Client: Which surface of the target does my binder cover? The target is a DUF4942 domain-containing protein from Photorhabdus, and the binder is a 74-residue, three-helix minibinder.

Target sequence: MFNSEIIRKVEILKTNPALAEFIDDISLEKTANAFNNLSFDPESRGLWCQLDYAWRLCDQKNLILKRIETAQQRGEIVAEDWELQFDNWFKSFRNRMKTSFESYMSTMSSCANPVITGSANFPVERMRRKGRIAEDKYTQIDEYARKAPERFLRRIIPFGDGTNILSNAPNAFELLITEIAQLENSHTKMVGANKIIRKTL

Starting binder: MEEFVDKLIGAIQHIARFFFENGDEELTDEALELLAEVENVVDETDDEDELLPFFREVLRRLRSLLRRFEERNR

A model of the two together, with the target as the first chain:
């Protein structure tokens, strides 16, 4: 049933052994089942889903550790307990990535492609809405996977690499006040837009 | 919302660095605590109804930190 995908997975893991730590967080059987009504090859899509998840975890773990190593080599200020904070944060990151992928797959399992399932009595508008929900969930996964590691690094290396040093400007205090004022204006606009959306829904 | 969060976090970092380079350890620590709080809240929820009031309070606290710095350095 999954023999060719298992062989392909073994070959990929031979050249990318770091993936082995994470790849089985997401069940190949469950991921393939999520695509049964969407794909002519749901087992291949299931493996792709496992790989996408595992690659994102590996890539972000490596980027974080490299950035911290670089910060230490440059003498940047790094939190003294960064190893403990990283271990705790990465467990949370891994768990949220897993549950987000599971939520995405749950939505995908309720979607259907009329070419795959047949077009008779196919509920086009409901399936289009479910498809958009699945796309939104995957977009949210992508944004979280990119943004959460950067937020963690800002906590561990709070002053950054020093390339944007406002504190040395003759008018640094006024620039900080201006920066806050711009954020306050943006916040006011978001509150106003949120009220309009609620009224139209 | 992601763009706003990125800019808010950046602003807190700029303020913390400003305090650090001006030798104010107390205000530096308070700015870094605020940064950690913002990061934790953003990691725990994406609900705009909870986030927008929290961000208003964060902006108020940032202005308070800068006012305290100004008063100390008259």
């Amino acid at each position: 049933m999954f023999n060719s995908e298992i062989i392909r997975k073994v070959e990929i893991l031979k050249t990318n052994p770091a993936l082995a730590e994470f790849i089985d967080d997401i069940s190949l059987e469950k991921t393939a089942n999520a695509f049964n009504n969407l794909s002519f090859d749901p087992e291949s899509r299931g493996l792709w889903c496992q790989l996408d998840y595992a690659w994102r975890l590996c890539d972000q773990k490596n980027l974080i550790l490299k950035r911290i190593e670089t910060a230490q080599q440059r003498g940047e200020i790094v939190a003294e307990d960064w190893e403990l904070q990283f271990d705790n944060w990465f467990k949370s990151f891994r768990n949220r990535m897993k549950t987000s992928f599971e939520s995405y797959m749950s939505t995908m399992s309720s979607c259907a492609n009329p070419v795959i399932t047949g077009s008779a009595n196919f509920p086009v508008e409901r399936m289009r809405r479910k498809g958009r929900i699945a796309e939104d969930k995957y977009t949210q996964i992508d944004e979280y996977a990119r943004k959460a590691p950067e937020r963690f690094l800002r906590r561990i290396i709070p002053f950054g690499d020093g390339t944007n040093i406002l504190s040395n400007a003759p008018n640094a205090f006024e620039l900080l006040i201006t920066e806050i004022a711009q954020l306050e204006n943006s916040h006011t606009k978001m509150v106003g837009a949120n009220k309009i959306i609620r009224k139209t829904l | 919302m992601e763009e706003f969060v990125d800019k808010l976090i950046g602003a807190i970092q700029h303020i913390a660095r400003f305090f650090f380079e001006n030798g104010d350890e107390e205000l530096t620590d308070e700015a870094l605590e605020l940064l950690a709080e913002v990061e934790n809240v953003v990691d725990e929820t994406d609900d705009e109804d909870e986030l927008l009031p929290f961000f208003r309070e964060v902006l108020r606290r940032l202005r308070s930190l800068l006012r305290r710095f100004e008063e100390r350095n008259r």

Consultant: It covers a mostly helical face. One target helix presents F173, L176, I180, L183, H187 and M190, and another presents the basic K147, R151 and R154, followed by a loop carrying P158 and F159. Target R96 lies near the end of the binder's second helix. All structures and binding effects here are computed estimates, not measurements.

Client: Is this binder improved by I9->L?

Consultant: It appears not; predicted binding is unchanged. In helix 1, isoleucine lies against target R151 and R154, while leucine reaches only R154. That contact with R151 seems dispensable, and the starting design remains the current lead.

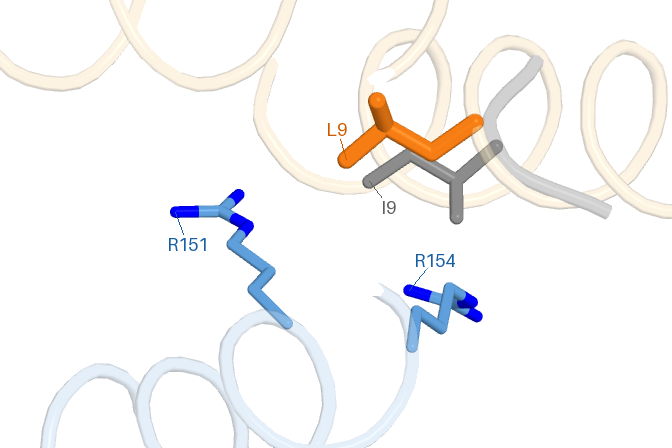
I9->L beside target R151 and R154, with the old side chain gray, the new one orange and target residues blue. Each close-up shows one of several predicted models, with close polar atoms joined by dashes; the text goes by what most predictions agree on, which may be fewer bonds.

Client: Give me a call on E39->D: keep, cut, or indifferent?

Consultant: Keep; predicted binding improves. Both acids rest against target R151 from helix 2, so the contacts don't explain the gain. Perhaps the shorter side chain holds its negative charge more favorably by the arginine. D39 joins the current lead.

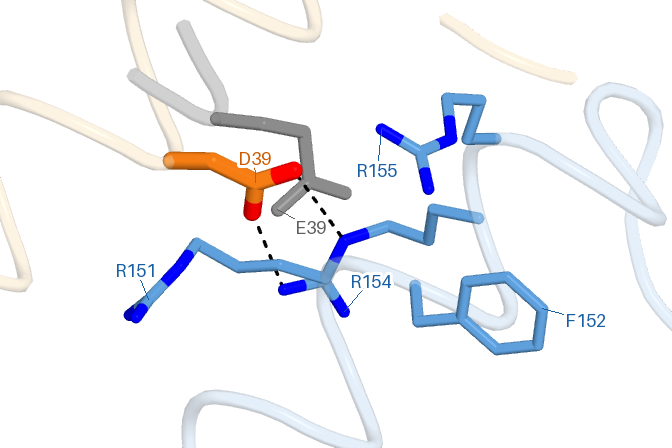
E39->D with target R151, F152, R154 and R155.

Client: Label the variant with A11->Y, T28->W and D43->Y as gain, loss, or neutral.

Consultant: A predicted loss. Y11 extends from target E179 to L176, I180 and L183, hydrogen bonding to the L176 backbone, but binder L8, I15 and L62 lose contacts there, which suggests crowding. T28 only grazes target F159, and W28 finds no steady partner. Neither does Y43, which gives up the aspartate's salt bridge to target R151. Any of these could contribute, and none is kept.

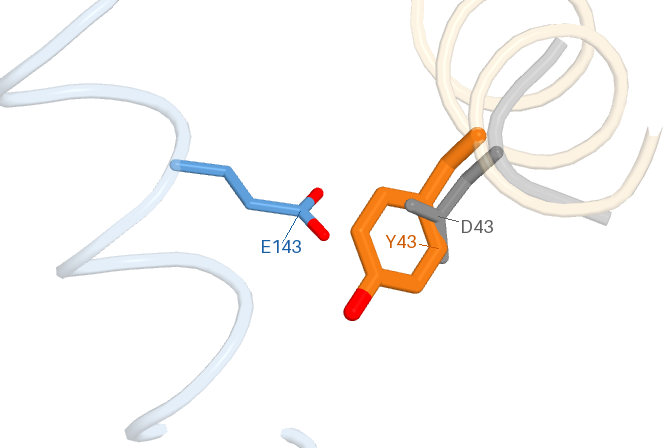
D43->Y with target E143, the old binder overlaid on the new pose.

Client: Compared with the current lead, does the version with R17->A and D46->P bind better?

Consultant: Yes, predicted binding improves. Position 17 in helix 1 touches target F159 either way, and loop position 46 has no steady target contact either way, so the contacts leave this unexplained. Proline may stiffen the loop, or alanine may remove an unhelpful charge. Both are carried forward.

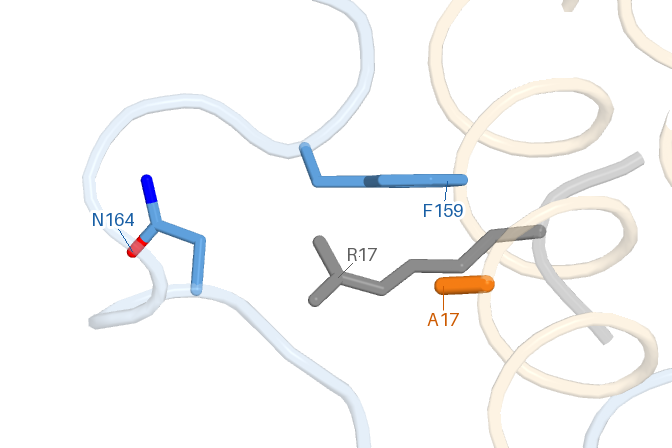
R17->A with target F159 and N164.

Client: Does F4->Y push affinity up or down?

Consultant: Neither, according to the prediction. Both rings sit against target L183, S186, H187 and M190. Tyrosine adds a hydrogen bond to the L183 backbone, while binder H14 loses touch with target L166. The hydroxyl brings no net benefit, so F4 stays.

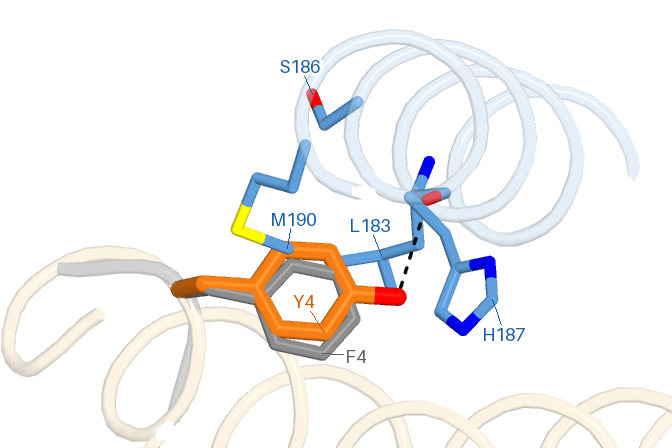
F4->Y with target L183, S186, H187 and M190.

Client: Would F55->E strengthen the binder's grip?

Consultant: No, modelled binding stays roughly where it is. In helix 3, phenylalanine just brushes target H187. Glutamate makes fuller contact with it, as does binder L52, but binder L8 and H14 lose contacts with target L183 and L166. These shifts may cancel, and the current lead stands.

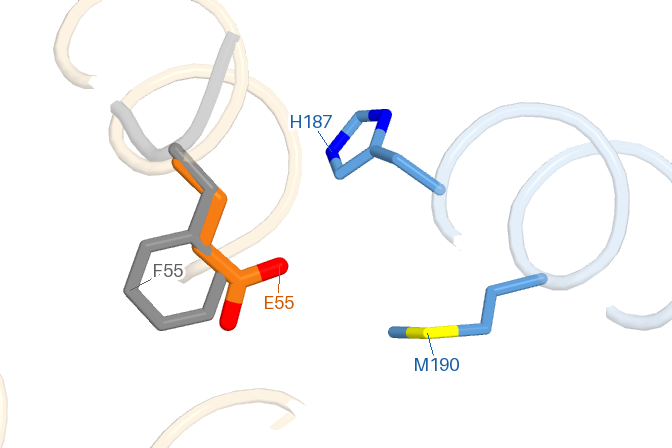
F55->E with target H187 and M190.

Client: Does D43->A improve the binder?

Consultant: It appears not; predicted binding worsens sharply. In the current lead, this helix 2 aspartate hydrogen bonds to target Y144, forms a salt bridge with R151 and has a backbone hydrogen bond with R96. Alanine manages only a backbone hydrogen bond with Y144. Binder D39 and D6 also lose salt bridges to target R151 and R154, although binder E2 picks one up with R151. I infer that the polar side chain organizes this region, and D43 is retained.

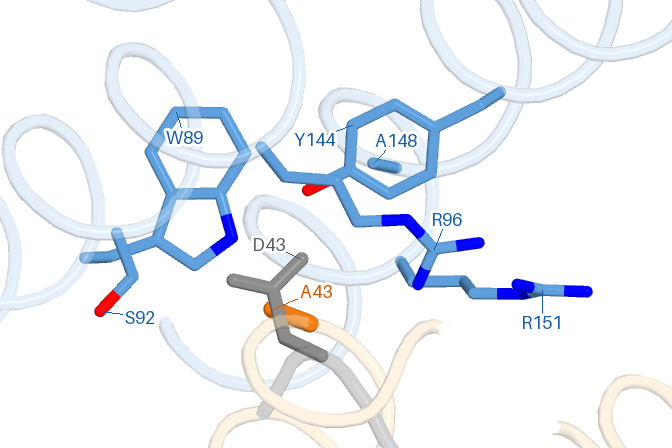
D43->A with target W89, S92, R96, Y144, A148 and R151.

Client: Keep, cut, or indifferent on F4->Y, F20->R and D43->N together?

Consultant: Keep; computed binding improves. Y4 again hydrogen bonds to the target L183 backbone, and R20 lies against target I77 and F159 as the phenylalanine does. N43 gives up the R151 salt bridge but preserves the bonds to target Y144 and R96 and adds one to S92. Binder V42 also gains a backbone hydrogen bond with R96, and binder L32 reaches F159. Since F4->Y alone is neutral, the other substitutions are likelier contributors, but I can't separate them. All three enter the current lead.

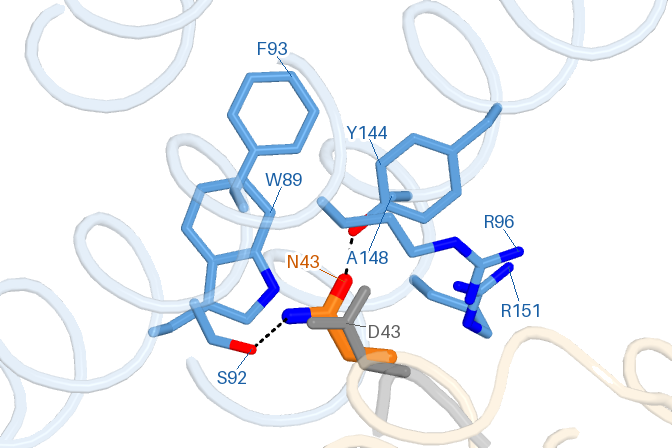
D43->N with target W89, S92, F93, R96, Y144, A148 and R151.

Client: Is L62->P a gain, a loss, or neutral?

Consultant: Neutral, as modelled. Leucine and proline both touch target I180. Proline usually disrupts a helix, so I would treat this apparent tolerance in helix 3 cautiously. L62 stays.

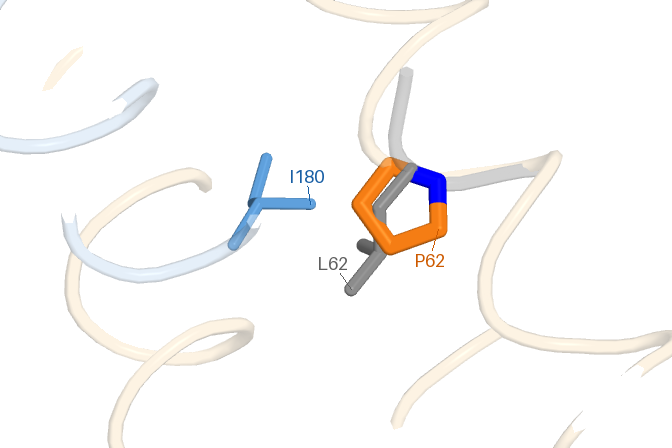
L62->P with target I180.

Client: Does the version with D39->N, E44->Q and R63->K outperform the current lead?

Consultant: No, predicted binding declines. D39 forms salt bridges with target R151 and R155, which the uncharged asparagine replaces with hydrogen bonds. Position 44 hardly meets target S92 either way, and K63 preserves the arginine's contact with target I180 and salt bridge to E184. Binder D6 also trades target R154 for K147. Losing the charge at 39 is my main suspect, though it isn't isolated. The set is dropped.

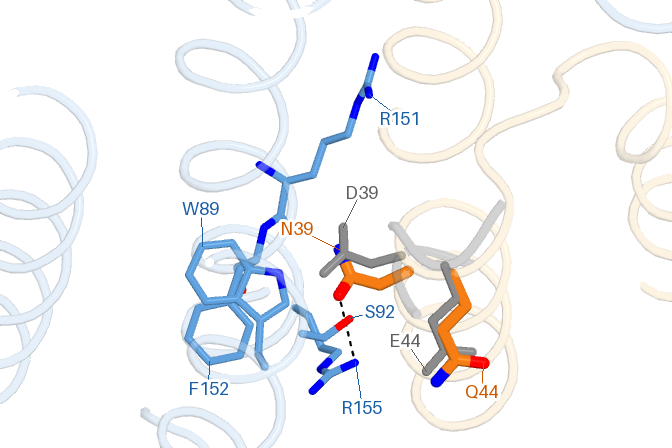
D39->N and E44->Q with target W89, S92, R151, F152 and R155.

Client: Which way does E70->L move affinity?

Consultant: Neither way, the prediction suggests. Both residues touch target F173 near the end of helix 3. Leucine might seem the better partner for an aromatic ring, but it reaches nothing new, and binder L66 loses contact with target I180. E70 remains.

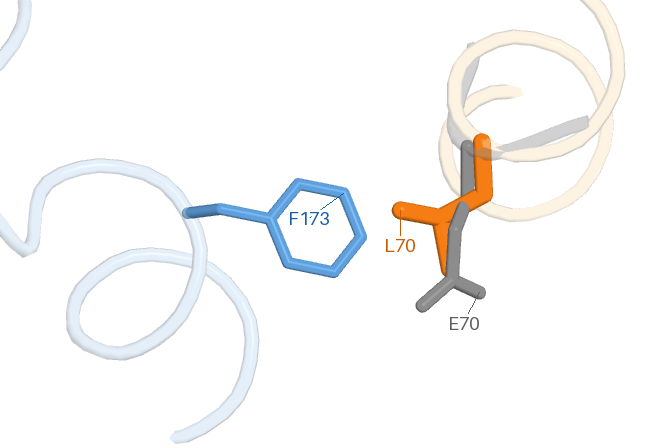
E70->L with target F173.

Client: Would R20->Y with N43->F tighten the grip?

Consultant: No, the predicted grip is much weaker. Y20 keeps the contacts with target I77 and F159. F43 nestles among target W89, S92, F93 and Y144 but cannot make the asparagine's side-chain hydrogen bonds. Binder D39 loses its salt bridge to target R151, and binder V42 its bond with R96. Aromatic packing probably fails to replace that polar network, though Y20 may share the blame. Neither is kept.

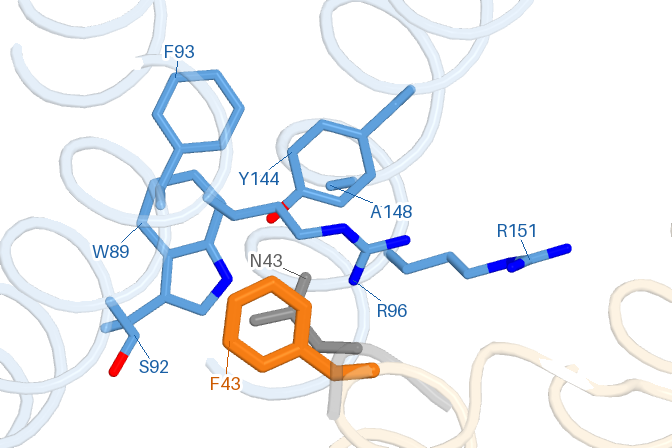
N43->F with target W89, S92, F93, R96, Y144, A148 and R151.

Client: Is the binder better with D6->F?

Consultant: It appears not; modelled binding is much the same. The helix 1 aspartate forms a salt bridge with target R154, whereas the ring lies along target K147, E150, R151 and R154. Packing on these long side chains may offset the lost charge pair. Binder N43 also shifts a hydrogen bond from target S92 to R151. D6 stays.

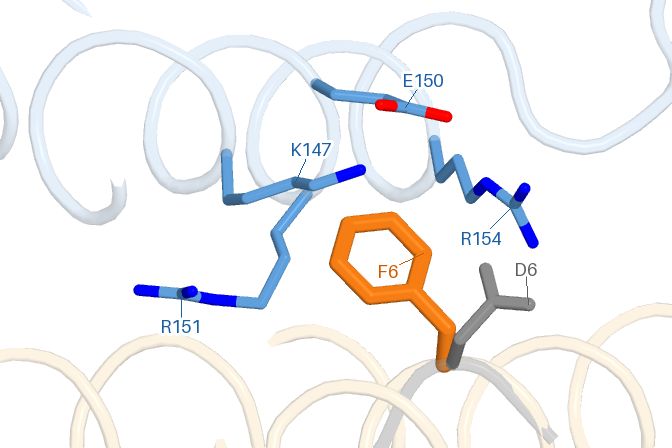
D6->F with target K147, E150, R151 and R154.

Client: What is your call on Y4->F with A17->L?

Consultant: Indifferent; predicted binding is flat. F4 loses the hydrogen bond to the target L183 backbone but keeps the packing, again suggesting that the hydroxyl is optional. L17 touches target N164 as well as F159, without evident benefit. The current lead is unchanged.

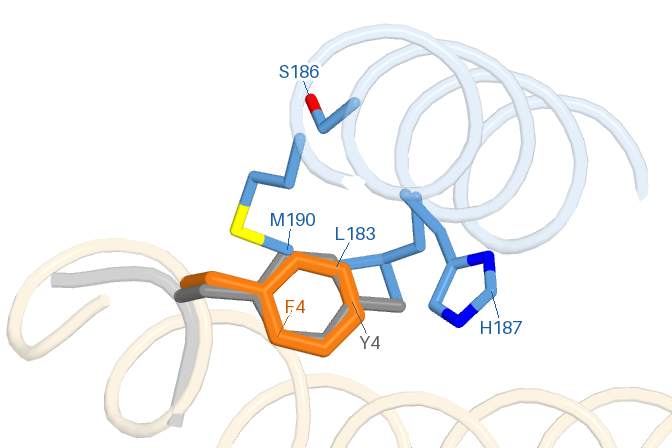
Y4->F with target L183, S186, H187 and M190.

Client: How would you label R20->K, N43->Y and L66->I together?

Consultant: A large predicted loss. K20 still touches target I77 and F159. I66 holds target F173 and I177 but lets go of L176 and I180. Y43 contacts target W89, S92, F93, Y144 and A148 while losing the asparagine's hydrogen bonds, and binder D39 again loses its salt bridge to R151. The resemblance to the F43 candidate points to position 43, without isolating it. All three are dropped.

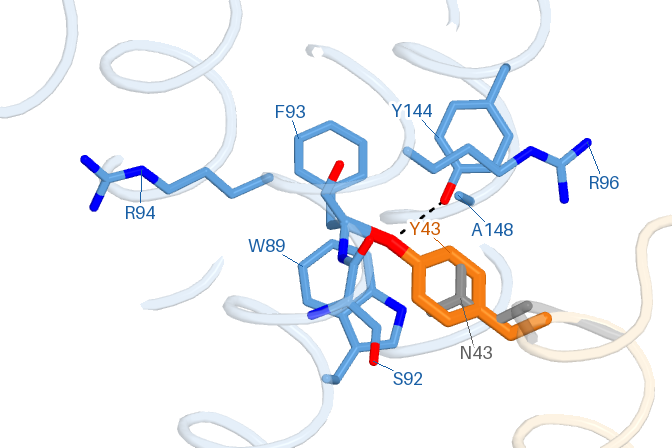
N43->Y with target W89, S92, F93, R94, R96, Y144 and A148.

Client: Does D6->Q with L66->A bind better than the current lead?

Consultant: No, computed binding is on a par. Q6 keeps a backbone hydrogen bond with target R154 but loses the salt bridge. A66 retains only target F173, giving up L176, I177 and I180. The contacts don't explain why this costs so little, but neither original side chain looks essential. The current lead stands.

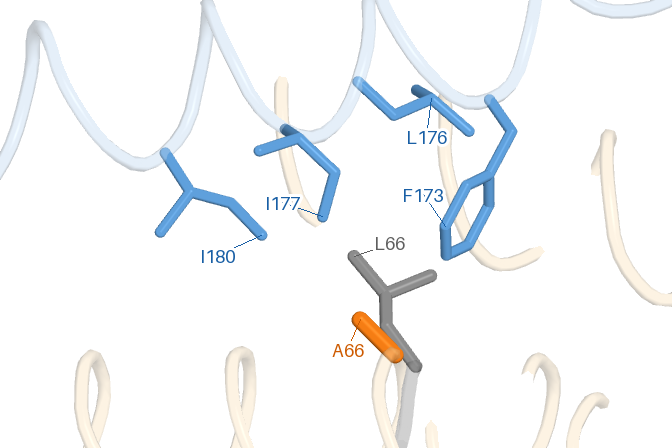
L66->A with target F173, L176, I177 and I180.

Client: Does F69->M raise or lower affinity?

Consultant: Neither, going by the prediction. Phenylalanine touches target F173, while methionine has no steady target contact. This pairing at the end of helix 3 seems to contribute little. F69 stays.

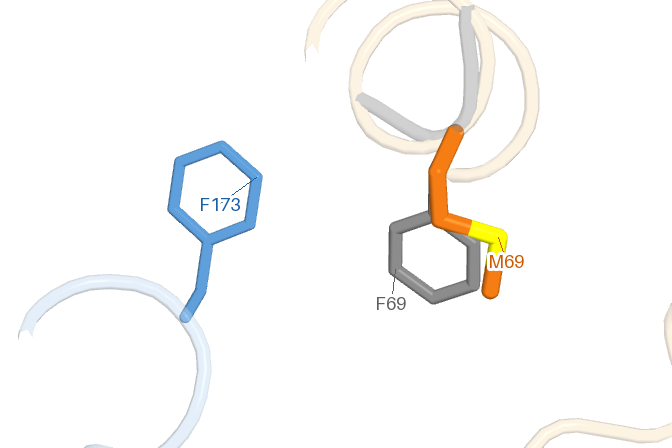
F69->M with target F173.

Client: Would L35->V with L52->P strengthen the hold?

Consultant: No, it is predicted to weaken it. In helix 2, V35 still touches target R155. P52 keeps the backbone hydrogen bond with target H187, but its packing shifts from M190 and V191 to H187 and M190. Binder D49 and Q13 lose hydrogen bonds to target N194 and P158. Proline may distort helix 3, and valine also favors helices less than leucine, so either could be responsible. Neither is kept.

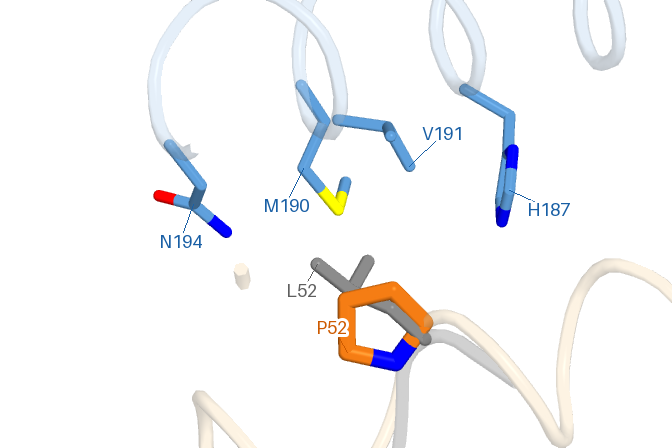
L52->P with target H187, M190, V191 and N194.

Client: Which design comes out best overall?

Consultant: The one carrying F4->Y, R17->A, F20->R, E39->D, D43->N and D46->P. It is predicted to bind far better than the start, with a confidently modelled interface.

Final binder: MEEYVDKLIGAIQHIAAFFRENGDEELTDEALELLAEVDNVVNETPDEDELLPFFREVLRRLRSLLRRFEERNR

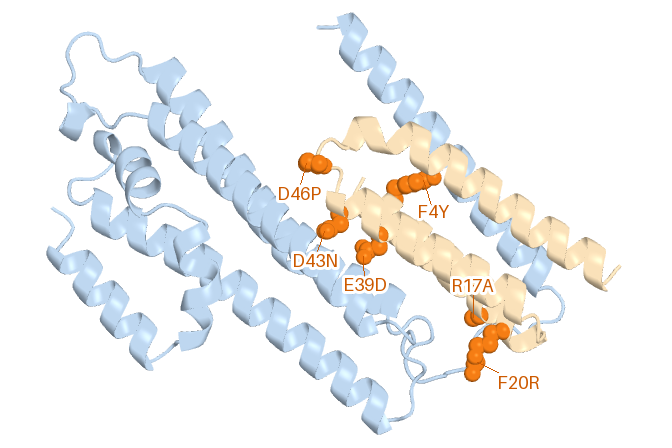
The final complex, with the target pale blue, the binder pale orange and side chains that differ from the start as orange spheres.

Client: What does this target want from a binder?

Consultant: The predictions favor precise polar contacts from helix 2. Binder position 43 does best with a compact hydrogen-bonding side chain, asparagine or aspartate, facing target Y144. Position 39 favors a short acid beside target R151 and R155.

Helices 1 and 3 supply the broad packing. An aromatic ring at binder position 4, with or without a hydroxyl, covers target L183, H187 and M190. Nonpolar binder L8, I15, F18, L52 and L59 line the same target helix, though none is tested alone. Binder A17, R20 and L32 meet target F159. Binder positions 6, 9, 55, 62, 66, 69 and 70 tolerate the substitutions tried, without gain.

The predictions argue against alanine or an aromatic ring at 43. Less firmly, since these come with other substitutions, they argue against removing the charge at 39, adding bulk at 11 and placing proline at 52. Covering more of this target does not appear to make up for disturbing the polar network around its Y144 and R151.